Q: The target is an SMI1/KNR4 family protein from Streptomyces, and the design is a 66-residue minibinder.

Target: MSADSNLQRILGPSPLSEAGRSMDKVSQEFNVTLPSDAVEVLSVYGDLLISDFLFLYGPQFAVEKGLWMSEFVRDGHATIPHLVLPSEGGMFFFGHTVEGDSLFLEHRSGGWKVSAFRRNWADWWESDLTLVDWLVGVFEGRVATDWMPEWPDKHWFE

Starting binder: KDPYGYLYFPIFVNGRTVDVEADTKEELIEKIRKAFKESGDPEWEEKFERAKKRALEYLKKYGLDN

A model of the two together, with the target as the first chain:
């Protein structure tokens, strides 16, 4: 898949590039089959804050964050229009921005696509993009340009 | 008010993402400081100052800095 190679070219090596990181426990805990591009990307770049702006959830945080958001939505604390895994049939909560936008993979007829709750607009944003295509488009300044920052020439991680 | 119902602010402390929730600016900043100070990270003060700056810029940008 050339999209994984494109993302590696854009972001460079992950500081968590050790072999053995796996999204399998996340899929098991959520009783879901995540798309292969999401599994690959989040195994490598998940659990990192990218360029002081975008945090992706991976093997370490995805279950904890999903549980928290699922309860938050169920308790009526946010205007997110869909359930969140582990709730049955829910979306996968895969990341956030430092401005509090919440990022999801929503399973639709064409597969798993990126959707978001944009905090500053208080609205539901949808796309037809897979996770990898969304990330590449975002970092290349082609996607979500009205709510994503200008990116540095060289990304860094924390 | 904030659409999440709280002054919610995600921070990254000692290799973990932490969701800080507060009702006022002063409470938010104090919770962020406490989280970093109690982390045991020798660089905690620098990381706190960056997070504080980000939080204050967010609150000012959206009129939540009362």
């Amino acid at each position: 898949m050339s999209a994984d190679s494109n993302l590696q070219r854009i972001l460079g090596p992950s500081p968590l590039s050790e072999a053995g990181r796996s999204m399998d426990k996340v899929s098991q805990e959520f009783n879901v089959t995540l798309p292969s591009d999401a599994v690959e990307v989040l195994s490598v770049y998940g659990d990192l804050l990218i360029s002081d702006f975008l945090f992706l959830y991976g093997p370490q945080f995805a279950v904890e964050k999903g549980l928290w958001m699922s309860e938050f939505v169920r308790d009526g604390h946010a205007t997110i229009p869909h359930l969140v895994l582990p709730s049955e049939g829910g979306m996968f909560f895969f990341g956030h921005t430092v401005e509090g936008d919440s990022l999801f993979l929503e399973h639709r007829s064409g597969g798993w696509k990126v959707s978001a709750f944009r905090r500053n607009w208080a609205d539901w944003w949808e796309s037809d993009l897979t996770l990898v295509d969304w990330l590449v488009g975002v970092f290349e300044g082609r996607v979500a340009t009205d709510w994503m920052p200008e990116w540095p020439d060289k990304h860094w991680f924390e | 008010k904030d659409p999440y119902g709280y002054l919610y602010f995600p921070i990254f402390v000692n290799g973990r993402t932490v969701d800080v929730e507060a009702d006022t600016k002063e409470e938010l900043i104090e919770k962020i400081r406490k989280a970093f100070k109690e982390s045991g990270d020798p660089e905690w003060e620098e990381k706190f100052e960056r997070a504080k700056k980000r939080a204050l810029e967010y609150l000012k940008k959206y009129g939540l800095d009362n």

What is the site like?

A: It spans strands, loops and helices of the target, mixing nonpolar residues such as L49, F55 and V98 with charged ones such as D52, K65, E99 and R119. All structures and outcomes here are computed predictions rather than measurements. Each mutant is made from, and compared with, the incumbent, the best design so far.

Q: The starting binder has no reliable placement on the target, so its contacts are unknown. Which way does F36Y, in its first helix, shift affinity?

A: Neither way; predicted affinity is about the same. The mutant cannot be placed either, and the edit is dropped.

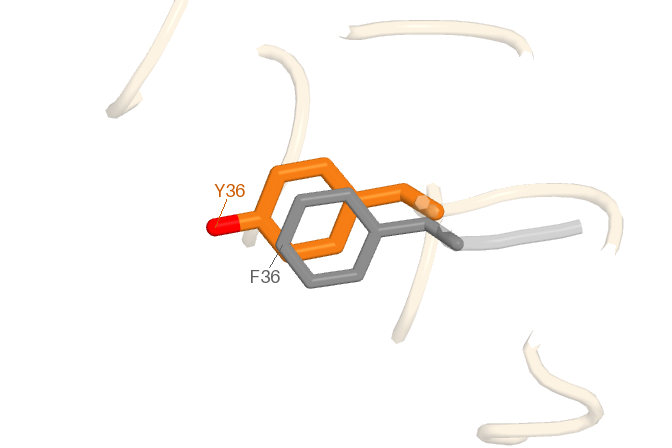
F36Y is shown with the old side chain gray and the new one orange; target residues, blue in close-ups, are too distant to appear here. Here and below, any dashes link polar atoms that lie close in one sampled model; a bond that most other predictions lack is treated as absent in the text.

Q: How does R54S, at an equally unmapped position in the second helix, change affinity?

A: It is predicted to lower it. Serine removes a long, positive side chain, but with placement still uncertain, no contact explains the loss.

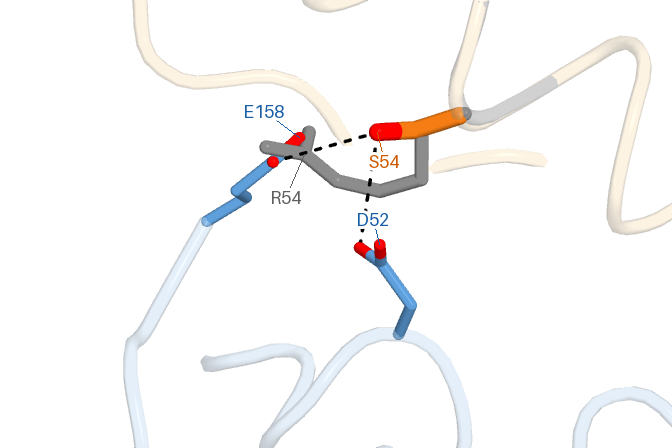
R54S is shown with target D52 and E158, the old binder laid onto the new pose.

Q: F12, in the first strand, also has no known partners. What's the effect of F12L on binding?

A: Positive, by prediction, and this mutant becomes the incumbent. The binder now has a definite position, with L12 against target L49, F55 and E158. Leucine may fit this largely nonpolar patch better than a rigid ring.

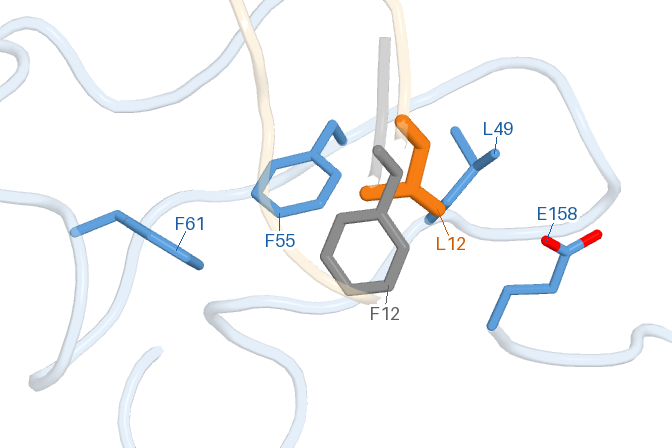
F12L is shown with target L49, F55, F61 and E158.

Q: In that strand, Y8 rests on target W68 and R119, and its backbone hydrogen-bonds to R119. Would Y8F raise or lower binding?

A: Lower it sharply, the prediction says, leaving no dependable pose. The hydroxyl seems to matter, though a backbone bond does not explain why.

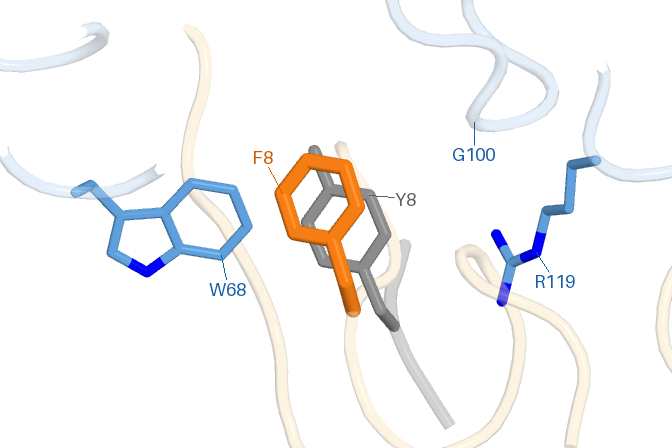
Y8F is overlaid on the earlier pose, with target W68, G100 and R119.

Q: The binder's L7, in the first strand, grazes target R119, and its K61, in the second helix, grazes target N120. Do L7F and K61R together hurt or help?

A: They are predicted to hurt, and the placement becomes uncertain. Neither edit can be blamed alone.

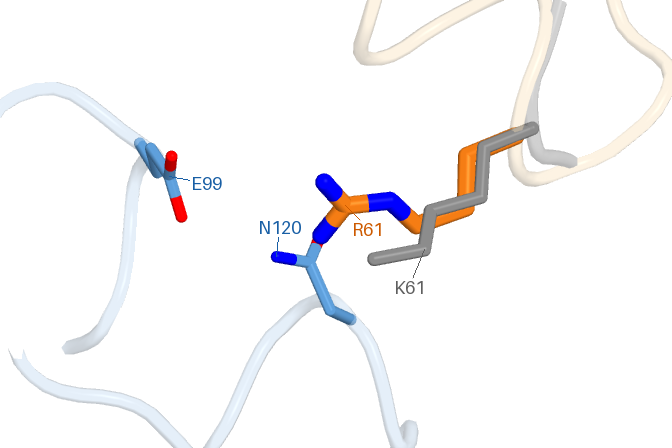
K61R is overlaid on the earlier pose, with target E99 and N120.

Q: F9, in the first strand, only brushes target V98 and R119. Which way does F9V move affinity?

A: Steeply downward in the prediction, with no clear docking. Such light contacts hardly explain that; the ring may support the binder's own fold.

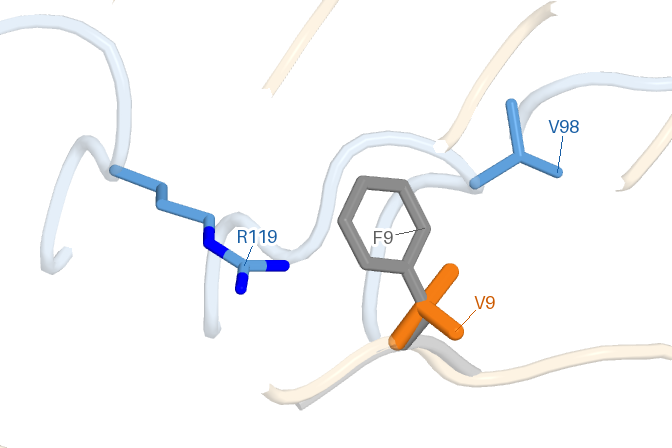
F9V is overlaid on the earlier pose, with target V98 and R119.

Q: R16, in the second strand, lies against target F61 and forms a salt bridge with E64. How does R16T change affinity?

A: Computed affinity falls, and the pose is unresolved. Threonine is short and neutral, so it presumably cannot replace either interaction.

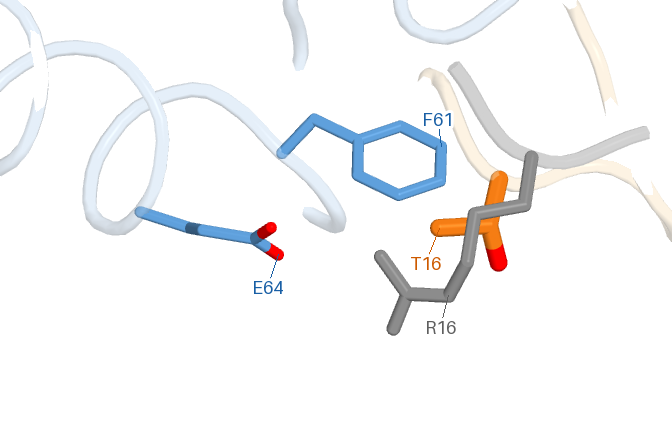
R16T is shown with target F61 and E64.

Q: Y6, in a binder loop, contacts target F72 and H77. What's the effect of Y6F?

A: Positive for predicted binding, so F6 joins L12 in the incumbent. The ring keeps target F72 and leaves H77. Perhaps this aromatic contact is better served without a polar hydroxyl.

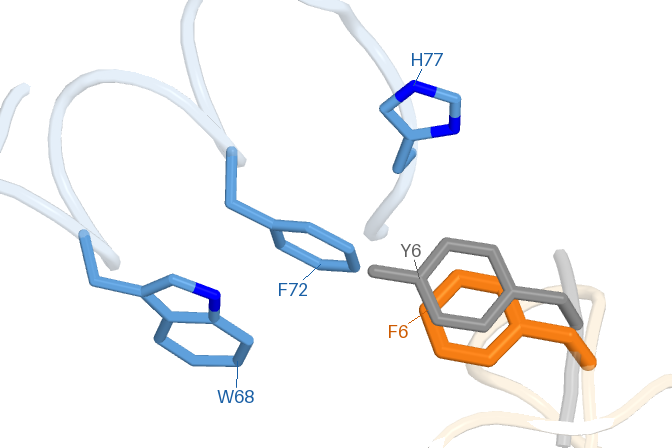
Y6F is shown with target W68, F72 and H77.

Q: Y58, in the second helix, leans on target R119 and hydrogen-bonds to it. Would Y58Q raise or lower binding?

A: It is expected to lower it. Glutamine instead touches target E99 and bonds to its backbone, which apparently does not make up for tyrosine's broad ring and its bond.

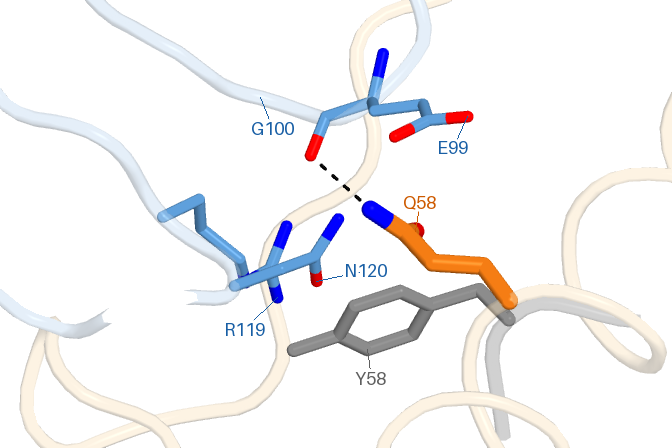
Y58Q is shown with target E99, G100, R119 and N120.

Q: The binder's L12 sits against target L49, F55 and E158. Does L12K hurt or help?

A: It hurts predicted binding badly, and no trustworthy pose remains. Burying a charge beside nonpolar residues likely costs more than target E158 could repay.

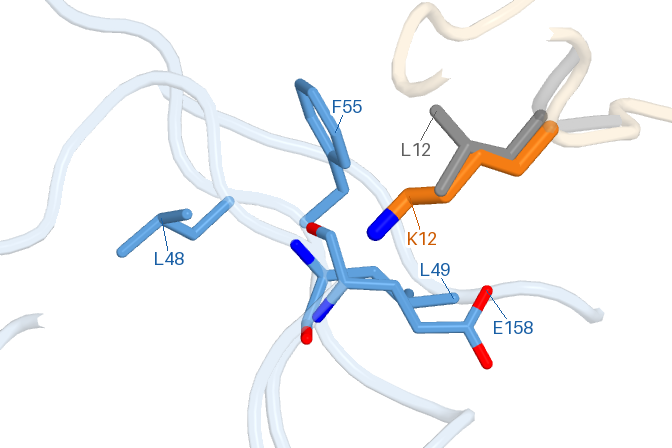
L12K is overlaid on the earlier pose, with target L48, L49, F55 and E158.

Q: R50, in the second helix, just reaches target D52 and E158. In which direction does R50E shift affinity?

A: Far downward, as modelled, with the binder no longer reliably placed. Glutamate probably repels both acidic residues, since charges interact even without close packing.

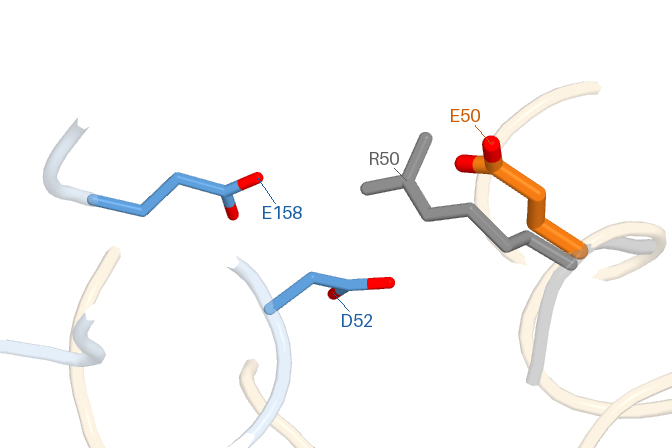
R50E is overlaid on the earlier pose, with target D52 and E158.

Q: D19, in the second strand, makes a salt bridge with target K65 and touches W68. How does D19Q change affinity?

A: It greatly lowers predicted affinity and leaves the docking in doubt. Losing the charge pair is a plausible cause.

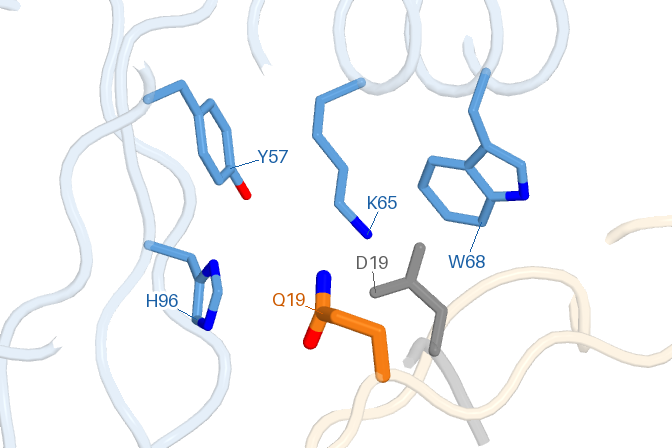
D19Q is shown with target Y57, K65, W68 and H96.

Q: T17, in the same strand, contacts target F55, F61 and K65, hydrogen-bonding to the last. The binder's K61 skims target E99 and N120. What's the effect of T17P with K61R?

A: Positive, as computed, and both enter the incumbent. P17 keeps the packing without the hydrogen bond, R61 forms a salt bridge with target E99, and the binder's P10 now meets target V98. Proline's rigidity or the new bridge could be responsible; the pair does not separate them.

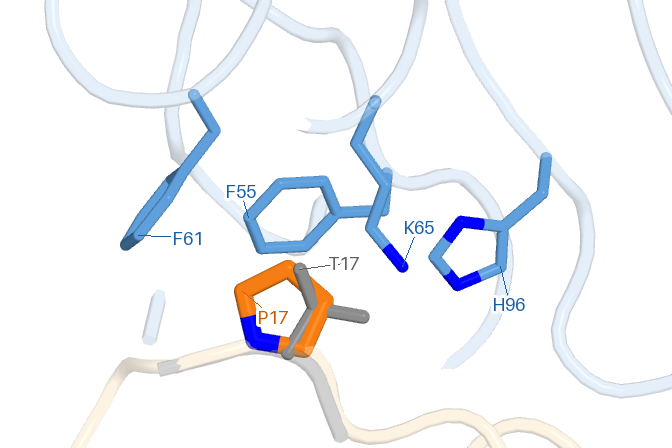
T17P is shown with target F55, F61, K65 and H96.

Q: The binder's D19 still pairs with target K65 and touches W68. Would D19K raise or lower binding?

A: Lower it, according to the prediction. The binder adopts a different pose, with K19 bridging to target E64. That may partly offset losing the attraction to K65.

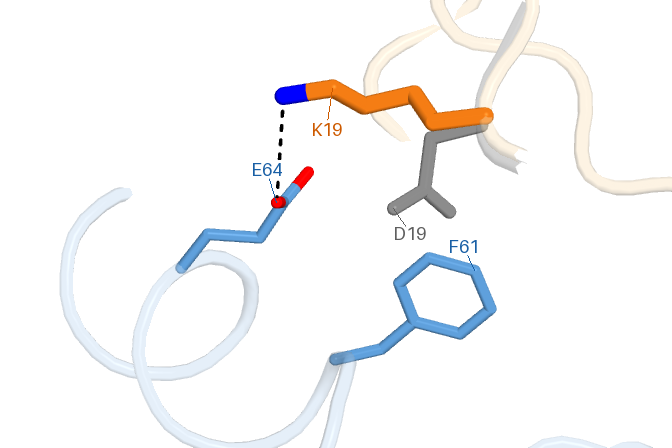
D19K is shown with target F61 and E64, the old binder laid onto the new pose.

Q: The binder's R54 now forms a salt bridge with target D52 and rests on V98. Does R54K hurt or help?

A: Neither; predicted binding is about level, so R54 stays. Lysine keeps the bridge but loses V98, while the binder's Y58 and Y62 gain hydrogen bonds to target N120. Given the earlier serine result, positive charge seems to be what counts.

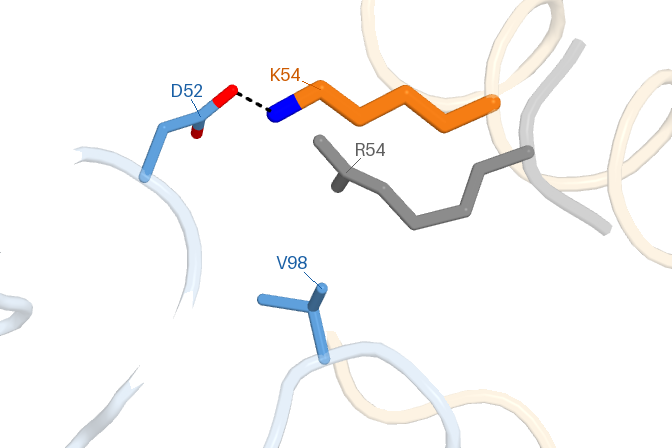
R54K is shown with target D52 and V98.

Q: With binder L12 on target L49, F55 and E158, and binder R61 paired with target E99, which way do the reversions L12F and R61K together shift affinity?

A: Strongly downward, by prediction. F12 misses target L49, and K61 has no lasting contact, although the binder's Y62 gains a hydrogen bond to target N120. The earlier F12L result suggests position 12 contributes, but the share from position 61 is unknown.

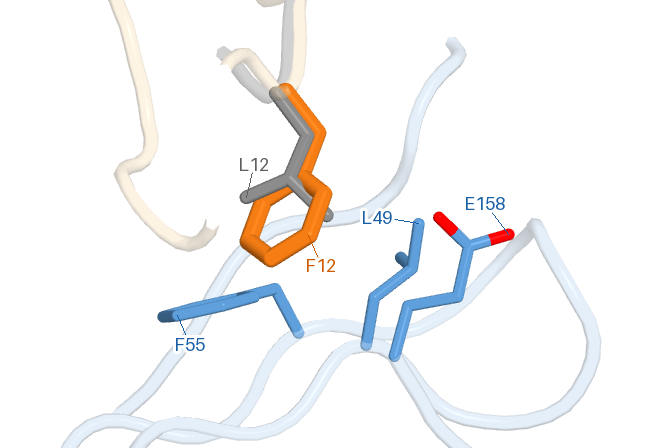
L12F is shown with target L49, F55 and E158.

Q: The incumbent's L12 occupies that same patch, and its R54 contacts target D52 and V98. How does L12E with R54M change affinity?

A: Modelled affinity drops heavily, and no clear pose emerges. An acid beside nonpolar residues and target E158 is probably unfavorable, and methionine cannot form a salt bridge with D52. Either or both could matter.

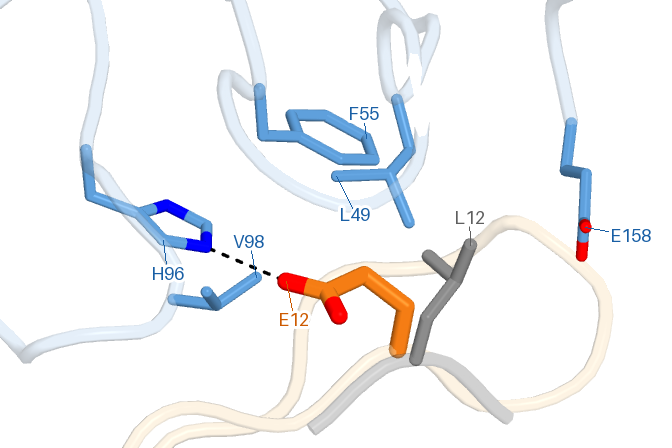
L12E is shown with target L49, F55, H96, V98 and E158.

Q: P10, in the first strand, lies against target H96, V98 and G100. What's the effect of P10T?

A: Strongly positive in the prediction, making this mutant the incumbent. T10 keeps H96 and V98 and adds a backbone-to-backbone hydrogen bond with V98. Proline lacks a backbone NH, so replacing it plausibly lets the strand pair with the target.

The pose also shifts. The binder's F9 settles on target V98, its F6 makes a backbone hydrogen bond to target R119, and its P3 moves from target F117 to N120. Its Y4 gives up target F72 and a bond to the G100 backbone.

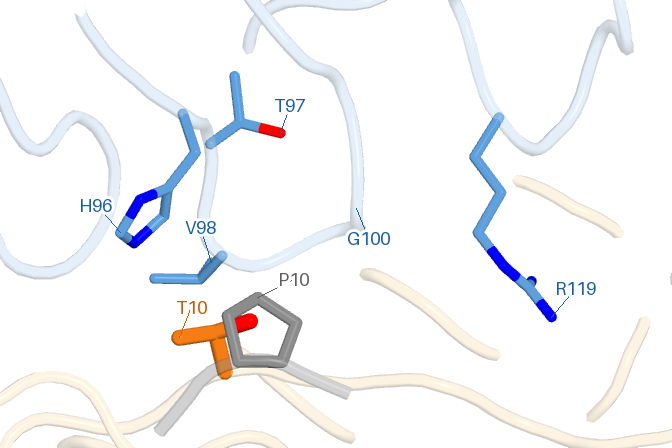
P10T is shown with target H96, T97, V98, G100 and R119.

Q: Which design is best overall?

A: The one carrying Y6F, P10T, F12L, T17P and K61R. It is predicted to bind far better than the start, with a confidently modelled interface.

Final binder: KDPYGFLYFTILVNGRPVDVEADTKEELIEKIRKAFKESGDPEWEEKFERAKKRALEYLKRYGLDN

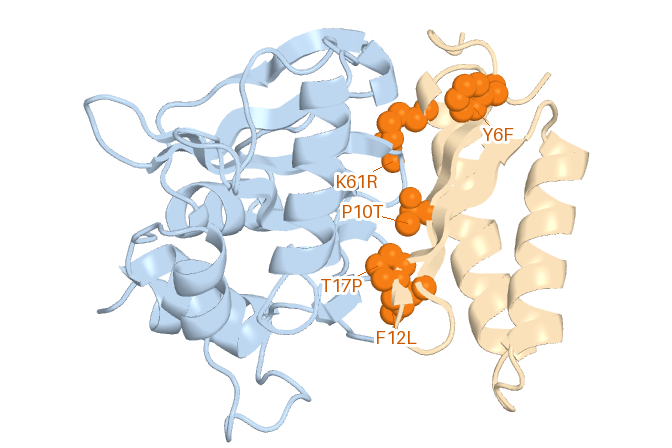
The final complex is shown with the target pale blue, the binder pale orange and the side chains that differ from the start as orange spheres.

Q: What does this target want from a binder?

A: In the binder's first strand, the predictions favor tyrosine at 8 against target G100 and R119, phenylalanine at 9, a residue at 10 whose backbone can bond to target V98, and leucine at 12 against target L49 and F55. In the preceding loop, they prefer phenylalanine to tyrosine at 6. In the second strand, they favor arginine at 16 for target F61 and E64, and accept proline at 17.

Along the second helix, they favor positive side chains facing the target's acids: 50 toward D52 and E158, 54 near D52, and possibly arginine at 61 toward E99, though that edit never appears alone. Tyrosine is preferred to glutamine at 58.

They disfavor a charge or an aromatic ring at binder position 12, proline at 10, an acid at 50, and short neutral residues at 16 or 54. Aspartate at 19 also looks worth keeping, since both replacements lower predicted binding, although it is not among the final contacts.